# Mutating a nanobody against a bacterial phosphohydrolase

The target is a bacterial phosphohydrolase: MTLFLTALKFAAVKHCNQRRKDRKATPYINHPIEVADILWQIGGVRDMVTIVGALLHDTLEDTDTTPAEIHNRFGAEVLALVQEVTDDKSLPKRERKRLQIEHAPHNSARAKQVKLGDKISNVHDLIHSPPHDWSWKRRQEYLDWAEQVVAGLRGANPALEAHYDALSAETKEALAAKSE

The starting nanobody, numbered sequentially along its chain: EVQLVESGGGLVQPGGSLRLSCAASGVISNIRAMGWFRQAPGKGREFVATHVYVSSGGRTNYADSVKGRFTISRDNAGNSVYLQMNSLRAEDTAVYYCLFLERRSDNLLDVENYWGQGTQVTVSS

Here is the predicted structure of the unmutated complex.
């Protein structure tokens, strides 16, 4: 419990001025919370390194957080997990997306579960809280890409995998109806 | 409380067929999806097949290792799911578990997972 609350407070501070791209510009911290909650509630994940990794998974990518801060506050295992799920921002967006597909089968079980939770959250948002400037076609492209990433994440958490499959099928149907 | 019971496992020779069944002991009011997973000795539980309820009918997904050999299906009135397994191979040897997903509301997290206790499938000459 203490490690969880420490990580939540840390992430809330780091993301305090960051907003999501939905129409209401909701606080960004809601996303890592939802990912951790998906892992806990749906995935049955109780490994604190994985739950804390989910809370912190965008801190290196999106904030001024340094690896040393994570190491000193949360330890080497949490740092390794957060680094494993952080894209190399020096690369173009298209290359980063391609690398997520390529790396997915080789990710640790912890990283696969964080990424599954992240994809579940983002796919859910394509209908329920979409980025305000995304076309129906761009949302469809995201879903197609997410399917390719998740194909490599199989084996890590059956409950998350089944939930993703249900969500993906429902979302694909909803997006197809709108494109007509 | 709802419990899932798998049946239909057994010993079969390579190239043979088995049909697994899974039935719920009670009512699950809003089934979102059903699935089959398997666990070989010394390994984690791995995905085999899912069937998702959508308005256009059902959408199925299969692990690459079973495509063309396994078929997931369900009864339309009850809480039963089936796995037809054809052209069985030694690597299909595992305990097979069924999974039902219940959606309780439109809230992403208001769901329930129901797992069966497993049925053994052994493919051996």
């Amino acid at each position: 419990m203490t490690l969880f609350l420490t990580a939540l407070k840390f992430a809330a501070v780091k993301h305090c001025n960051q907003r999501r791209k939905d129409r209401k510009a909701t606080p960004y911290i809601n996303h890592p919370i939802e990912v951790a909650d998906i892992l806990w509630q749906i995935g049955g994940v109780r490994d604190m390194v994985t739950i804390v990794g989910a809370l912190l998974h965008d801190t290196l990518e999106d904030t001024d957080t340094t690896p040393a801060e994570i190491h000193n506050r949360f330890g080497a295992e949490v740092l390794a997990l957060v680094q494993e799920v952080t894209d190399d921002k020096s690369l173009p967006k298209r290359e980063r997306k391609r690398l997520q597909i390529e790396h997915a089968p080789h990710n640790s079980a912890r990283a696969k579960q964080v990424k599954l939770g992240d994809k579940i959250s983002n796919v859910h948002d394509l209908i329920h809280s979409p980025p305000h400037d995304w076309s129906w076609k761009r949302r469809q492209e995201y879903l197609d890409w997410a399917e390719q990433v998740v194909a490599g994440l199989r084996g890590a958490n059956p409950a998350l995998e089944a939930h993703y499959d249900a969500l993906s099928a429902e979302t694909k149907e909803a997006l197809a109806a709108k494109s007509e | 409380e709802v419990q899932l019971v798998e049946s239909g496992g057994g010993l079969v020779q390579p190239g043979g067929s088995l049909r697994l069944s899974c039935a719920a002991s009670g009512v699950i009011s809003n089934i979102r999806a059903m699935g089959w997973f398997r666990q070989a000795p010394g390994k984690g539980r791995e995905f085999v097949a899912t069937h998702v309820y959508v308005s256009s009918g059902g959408r199925t997904n299969y692990a690459d290792s079973v495509k063309g050999r396994f078929t997931i299906s369900r009864d339309n009135a009850g809480n039963s799911v089936y796995l037809q397994m054809n052209s069985l191979r030694a690597e299909d040897t595992a305990v097979y578990y069924c999974l039902f997903l219940e959606r309780r509301s439109d809230n992403l997290l208001d769901v329930e997972n129901y797992w069966g206790q497993g049925t053994q499938v052994t493919v051996s000459s």

All structures and outcomes here are computed predictions, with no binding measurements behind them.

## Leu108 to Ala

What happens when the binder's CDR3 residue Leu108 shrinks to Ala?

Prediction: The mutation is computed to be unfavorable. Leu108 lies against target Glu34, Ile38, Ile120, His124 and His163, whereas Ala only grazes His124 and His128. Binder Leu109 picks up some of these contacts, apparently too little to compensate. The starting sequence remains the working design.

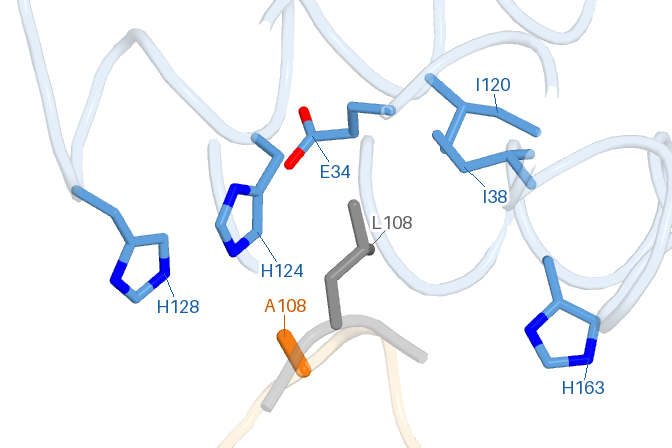
Leu108 to Ala, with the old side chain gray, the new one orange, and target Glu34, Ile38, Ile120, His124, His128 and His163 blue. Only one of the repeated predictions is pictured each time, with dashes for its possible hydrogen bonds; the text counts only contacts that most of the models share.

## Tyr53 to Gly

Does changing Tyr53 to Gly in CDR2 matter?

Prediction: It is predicted to impair binding. Neither residue holds a steady target contact, but binder Arg32 loses target His163 and Ala166, and binder Val54 loses target Ala169. Flexible glycine may unsettle the loop and its neighbors.

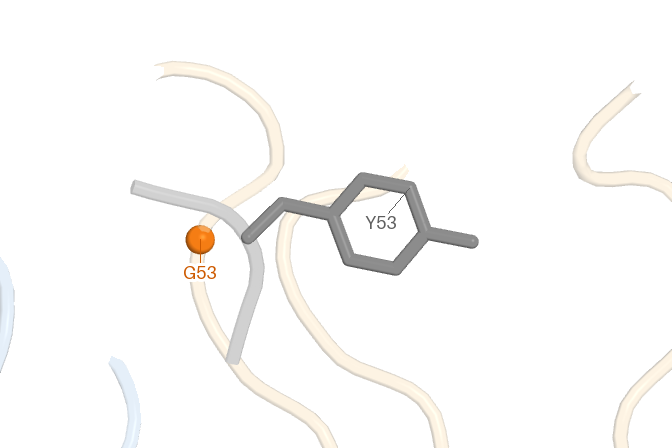
Tyr53 to Gly, with no target residue near enough to draw.

## Val52 to Pro and Leu108 to Arg

How does Val52 to Pro in CDR2 fare alongside Leu108 to Arg?

Prediction: The result is a large predicted loss, with no reliable binding pose. Val52 normally meets target Asp165, Ala166 and Ala169. Proline could distort that stretch of CDR2, while Arg108 would bring charge to a partly hydrophobic patch. Either could be responsible.

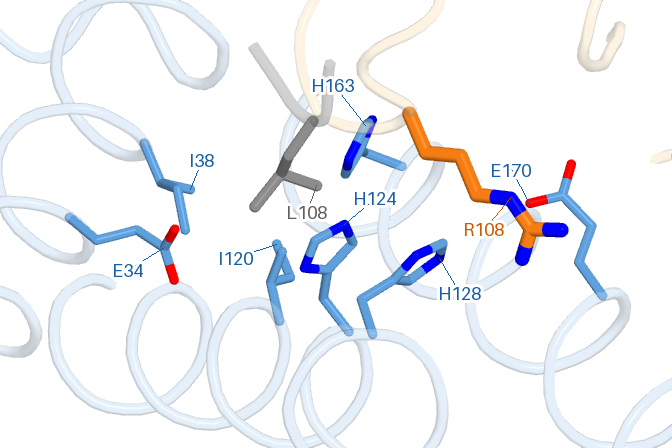
Leu108 to Arg, laid onto the earlier pose, near target residues including Glu34, Ile38, Ile120 and His124.

## Leu101 to Pro and Leu109 to Pro

What follows from changing both Leu101 and Leu109 to Pro in CDR3?

Prediction: The pair is computed to be strongly unfavorable, and the binder cannot be placed with confidence. In the working design, Leu101 touches target Ala162, and Leu109 covers target Asp37, Ile38, Gln41 and Ile42. The prolines probably sacrifice both reach and loop shape.

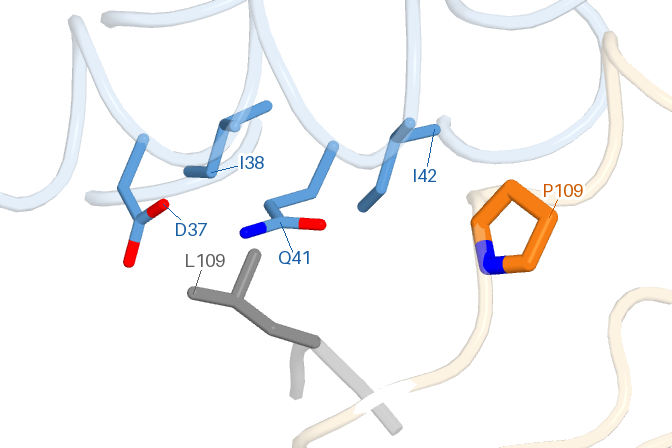
Leu109 to Pro, laid onto the earlier pose, beside target Asp37, Ile38, Gln41 and Ile42.

## Arg59 to His and Leu108 to Phe

What is the effect of Arg59 to His in CDR2 with Leu108 to Phe?

Prediction: This candidate is predicted to improve binding and becomes the working design. His59 keeps the contact with target Ala169 while removing a positive charge near target Lys172. Phe108 rests on target Glu34, Ile38 and His124, though it gives up Ile120 and His163. Reduced repulsion, aromatic packing or both may explain the result.

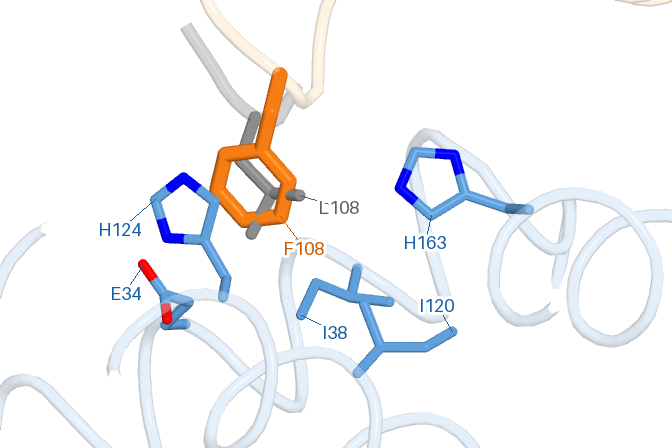
Leu108 to Phe among target Glu34, Ile38, Ile120, His124 and His163.

## Val54 to His

How does CDR2 respond to Val54 to His?

Prediction: Binding is predicted to suffer greatly. Val54 fits against target Ala169, Glu170 and Glu173, while His only brushes Glu173. A new hydrogen bond from binder His59 to that glutamate does not rescue it. This helix surface seems to suit a compact, nonpolar side chain.

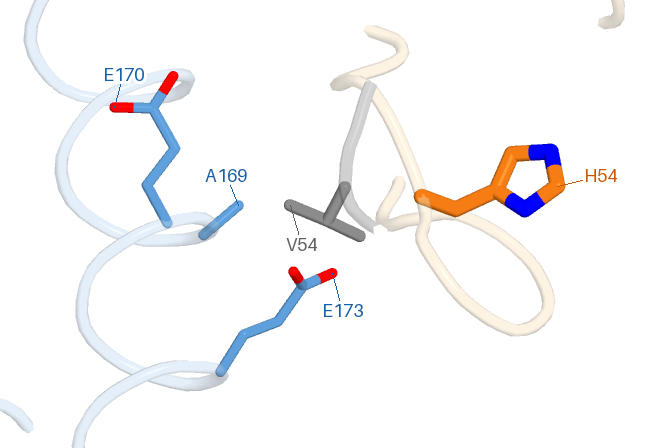
Val54 to His beside target Ala169, Glu170 and Glu173.

## Ser56 to Arg and Leu101 to Tyr

Does Ser56 to Arg in CDR2, paired with Leu101 to Tyr, help or hurt?

Prediction: The combination is computed to be unfavorable. Arg56 keeps the backbone hydrogen bond to target Glu173 but loses the one from serine's hydroxyl. Tyr101 turns leucine's glancing contacts into packing against target His163 and Ala166, plus a hydrogen bond to His163, while binder Arg32 loses both partners. The two mutations cannot be judged separately here, and neither is kept.

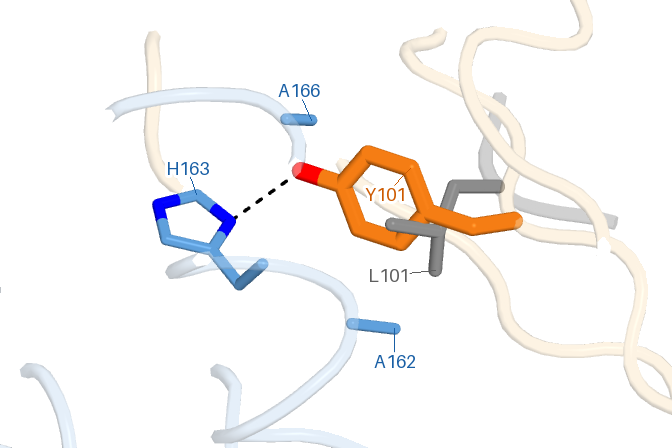
Leu101 to Tyr beside target Ala162, His163 and Ala166.

## His59 to Ile and Asn113 to Leu

What comes of His59 to Ile together with Asn113 to Leu in CDR3?

Prediction: They give a predicted loss. Ile59 still touches target Ala169, and Leu113 settles on target Ala159, which Asn hardly reaches. Elsewhere, binder Arg32 lets go of target His163 and Ala166. The contacts at the mutated sites do not explain the outcome.

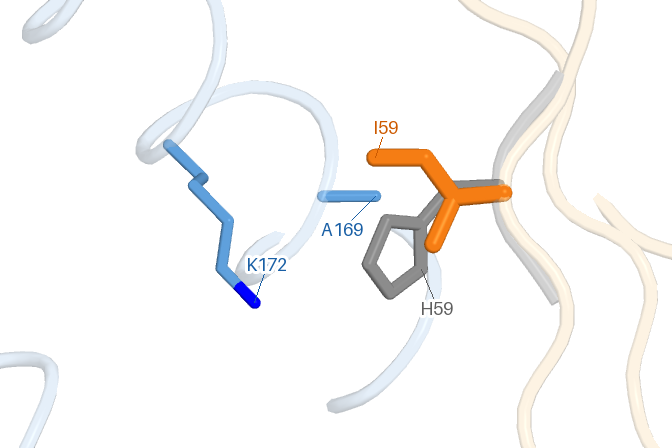
His59 to Ile near target Ala169 and Lys172.

## Arg32 to Tyr and Phe108 to Pro

How does a candidate with Arg32 to Tyr in CDR1 and Phe108 to Pro compare?

Prediction: It is predicted to impair binding severely, leaving no trustworthy pose. Tyrosine cannot reproduce Arg32's salt bridge to target Glu170, and proline removes the aromatic ring that covers target Ile38 and His124. Both losses plausibly contribute.

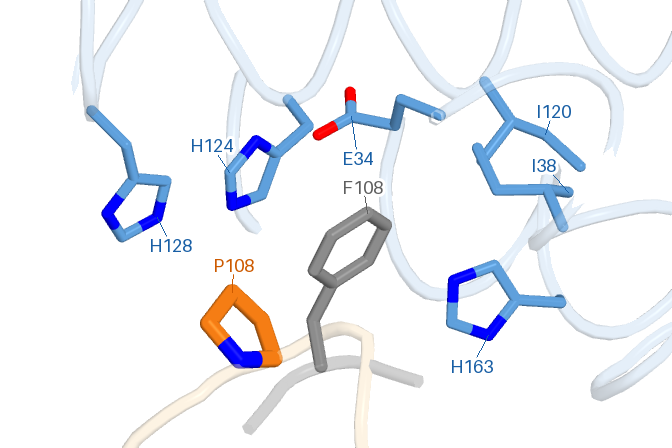
Phe108 to Pro with target residues including Glu34, Ile38, Ile120 and His124.

## Val54 to Asn and His59 to Tyr

What do Val54 to Asn and His59 to Tyr do within CDR2?

Prediction: They are computed to be highly unfavorable. Tyr59 retains target Ala169, but Asn54 keeps only target Glu173 of valine's partners, and binder Ser56 loses its hydrogen bonds to that glutamate. Together with the His54 result, this suggests that polar replacements fit position 54 poorly, although Tyr59 may share the blame.

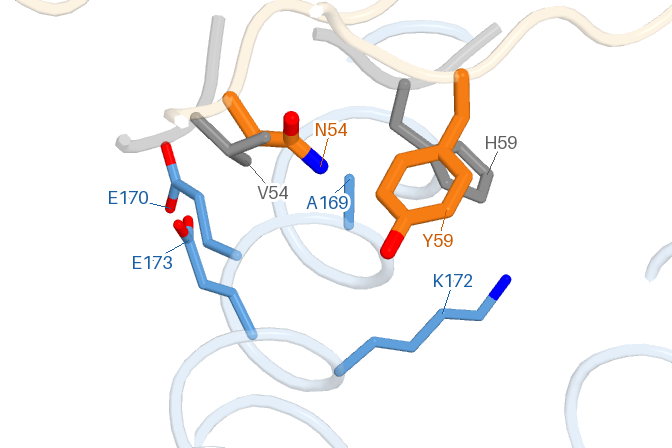
Val54 to Asn and His59 to Tyr near target Ala169, Glu170, Lys172 and Glu173.

## Arg32 to Tyr and Arg103 to Gly

What if Arg32 to Tyr comes with Arg103 to Gly in CDR3?

Prediction: A large loss is predicted, and the complex has no dependable arrangement. Both arginines form salt bridges with target Glu170 in the working design. Removing them together probably leaves that acidic side chain without a countercharge, and glycine may also loosen CDR3.

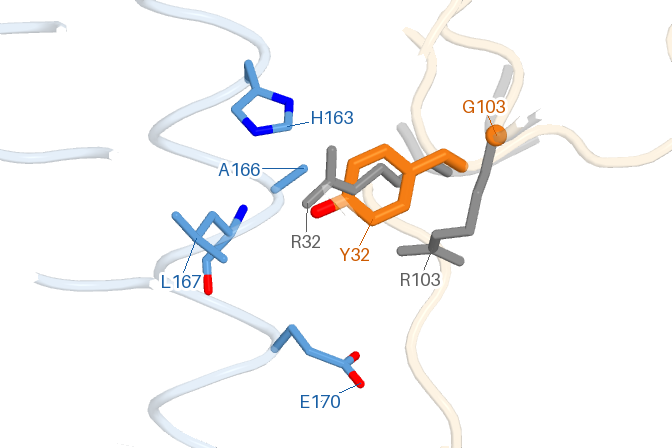
Arg32 to Tyr and Arg103 to Gly near target His163, Ala166, Leu167 and Glu170.

## Leu99 to Tyr and Leu101 to Tyr

What follows from changing both Leu99 and Leu101 to Tyr in CDR3?

Prediction: The pair is computed to be favorable, and both join the working design. Where the leucines only skim the target, Tyr99 reaches target Ala162, and Tyr101 lies against target His163 and Ala166, hydrogen bonding to the histidine. Binder Arg32 again cedes those two residues, and binder Thr50 loses its hydrogen bond to target Asp165.

The larger rings appear to fill space that leucine leaves open. The earlier Tyr101 candidate may have suffered from carrying Arg56, from lacking Tyr99, or both.

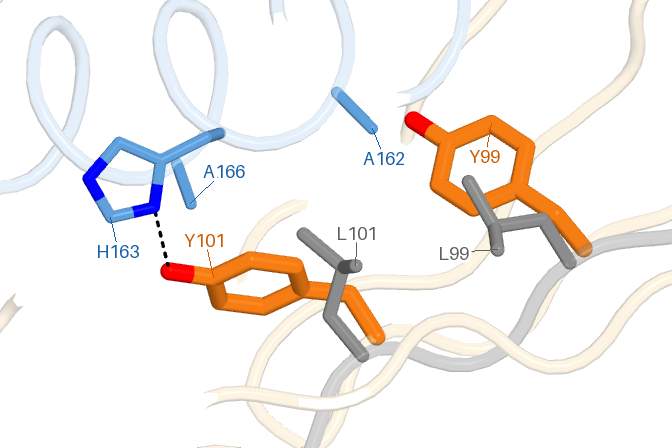
Leu99 to Tyr and Leu101 to Tyr beside target Ala162, His163 and Ala166.

## Ser55 to Thr and Phe108 to Ile

How do Ser55 to Thr in CDR2 and Phe108 to Ile fare together?

Prediction: They are predicted to impair binding. Thr55 bonds to target Glu173 through the backbone, replacing serine's side-chain hydrogen bond. Ile108 keeps phenylalanine's partners and adds target Ile120. Extra contacts evidently need not help; the lost hydroxyl bond or aromatic face may matter more.

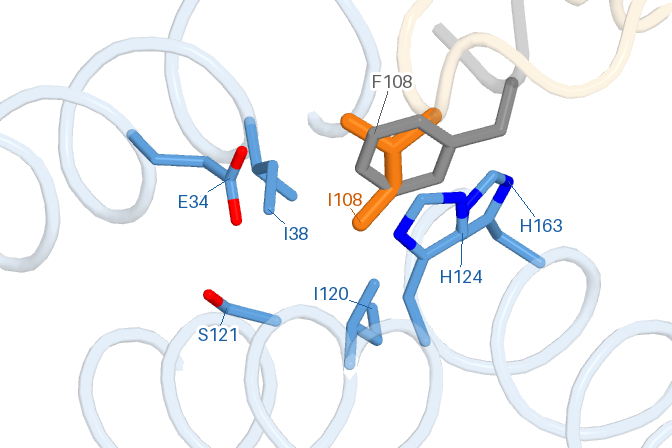
Phe108 to Ile among target Glu34, Ile38, Ile120, Ser121, His124 and His163.

## His59 to Thr and Arg103 to Ile

What is the effect of His59 to Thr with Arg103 to Ile?

Prediction: The computed effect is strongly unfavorable, with no convincing pose. Ile103 cannot form the salt bridge to target Glu170, and the shorter Thr59 may reach target Ala169 less well. Binder Arg32 is still present, hinting that one arginine is insufficient, though the paired mutation prevents a firm conclusion.

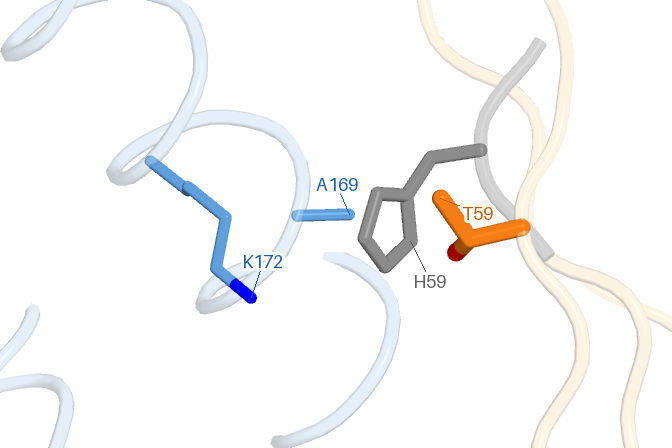
His59 to Thr near target Ala169 and Lys172.

## Phe108 to Leu and Leu109 to Val

Does Phe108 to Leu, with neighboring Leu109 to Val, help or hurt?

Prediction: This candidate brings a predicted loss. Both positions keep their partners, with Leu108 adding target Ile120 and Val109 adding target Gln41, so the contacts offer no clear explanation. Smaller side chains may fill the same surface less snugly.

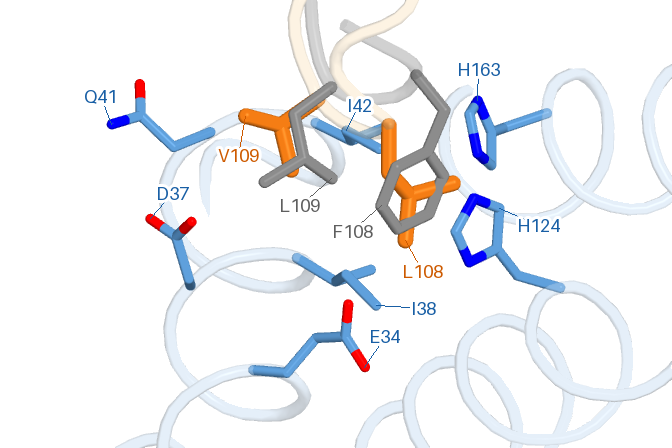
Phe108 to Leu and Leu109 to Val with target Glu34, Asp37, Ile38, Gln41, Ile42, His124 and His163.

## Tyr101 to Phe and Phe108 to Tyr

What happens when Tyr101 to Phe removes one hydroxyl and Phe108 to Tyr adds another?

Prediction: The exchange is computed to be unfavorable. Phe101 preserves the packing but cannot hydrogen bond to target His163. Tyr108 gains a hydrogen bond to target Glu34 while losing target Ile38. A hydroxyl seems more useful at 101 than at 108, although neither mutation is tested alone.

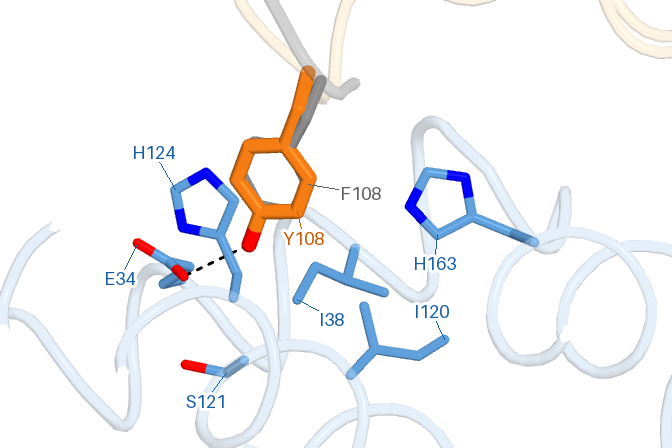
Phe108 to Tyr among target Glu34, Ile38, Ile120, Ser121, His124 and His163.

## Asn113 to Leu

How does Asn113 to Leu fare on its own?

Prediction: It yields a predicted gain and enters the working design. Asn113 makes only faint contact with target Ala159 and Ala162, whereas Leu rests against both, probably because a nonpolar side chain suits their methyl groups. Its earlier pairing with Ile59 may have been held back by that partner, but that candidate also lacks Tyr99 and Tyr101.

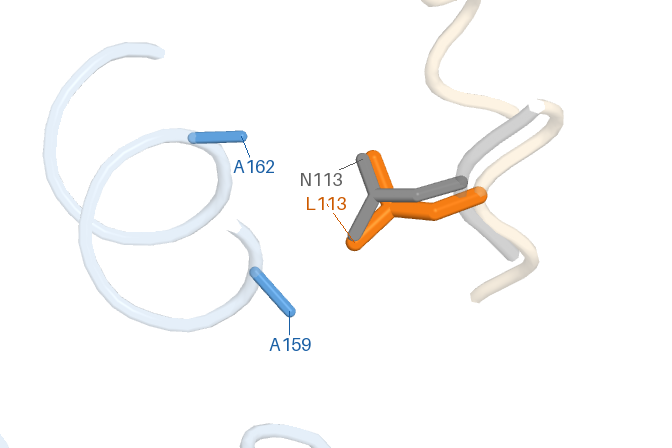
Asn113 to Leu beside target Ala159 and Ala162.

## What this target wants from a binder

The best design overall carries Arg59 to His, Leu99 to Tyr, Leu101 to Tyr, Leu108 to Phe and Asn113 to Leu. It is predicted to bind far better than the starting nanobody, with a confidently modelled interface.

Its sequence is: EVQLVESGGGLVQPGGSLRLSCAASGVISNIRAMGWFRQAPGKGREFVATHVYVSSGGHTNYADSVKGRFTISRDNAGNSVYLQMNSLRAEDTAVYYCYFYERRSDNFLDVELYWGQGTQVTVSS

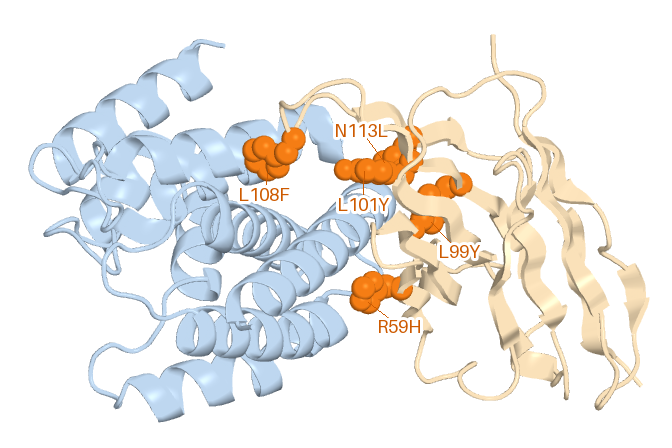
The whole final complex, with the target pale blue, the binder pale orange and the side chains that differ from the start as orange spheres.

The predictions favor a binder that covers the target's helical stretch from Pro158 to Glu173. Its alanines offer room for nonpolar and aromatic side chains: binder Leu113, Tyr99 and Tyr101 from CDR3, and compact Val52 and Val54 from CDR2. Binder framework residues Phe37, Arg45 and Trp115 gather around target Pro158.

The favored polar pairings are binder Tyr101 with target His163, binder Arg32 and Arg103 with target Glu170, and binder Ser55 and Ser56 with target Glu173. Histidine at binder position 59 avoids a full positive charge near target Lys172. On the adjoining patch around target Ile38, the predictions favor bulky hydrophobic residues, binder Phe108 and Leu109.

They argue against alanine at binder position 108, glycine at 53, polar replacements at 54, prolines in the contacting loops, and removal of the arginines that meet target Glu170. Many of these preferences rest on paired mutations, so they are firmer for the combinations than for any one residue.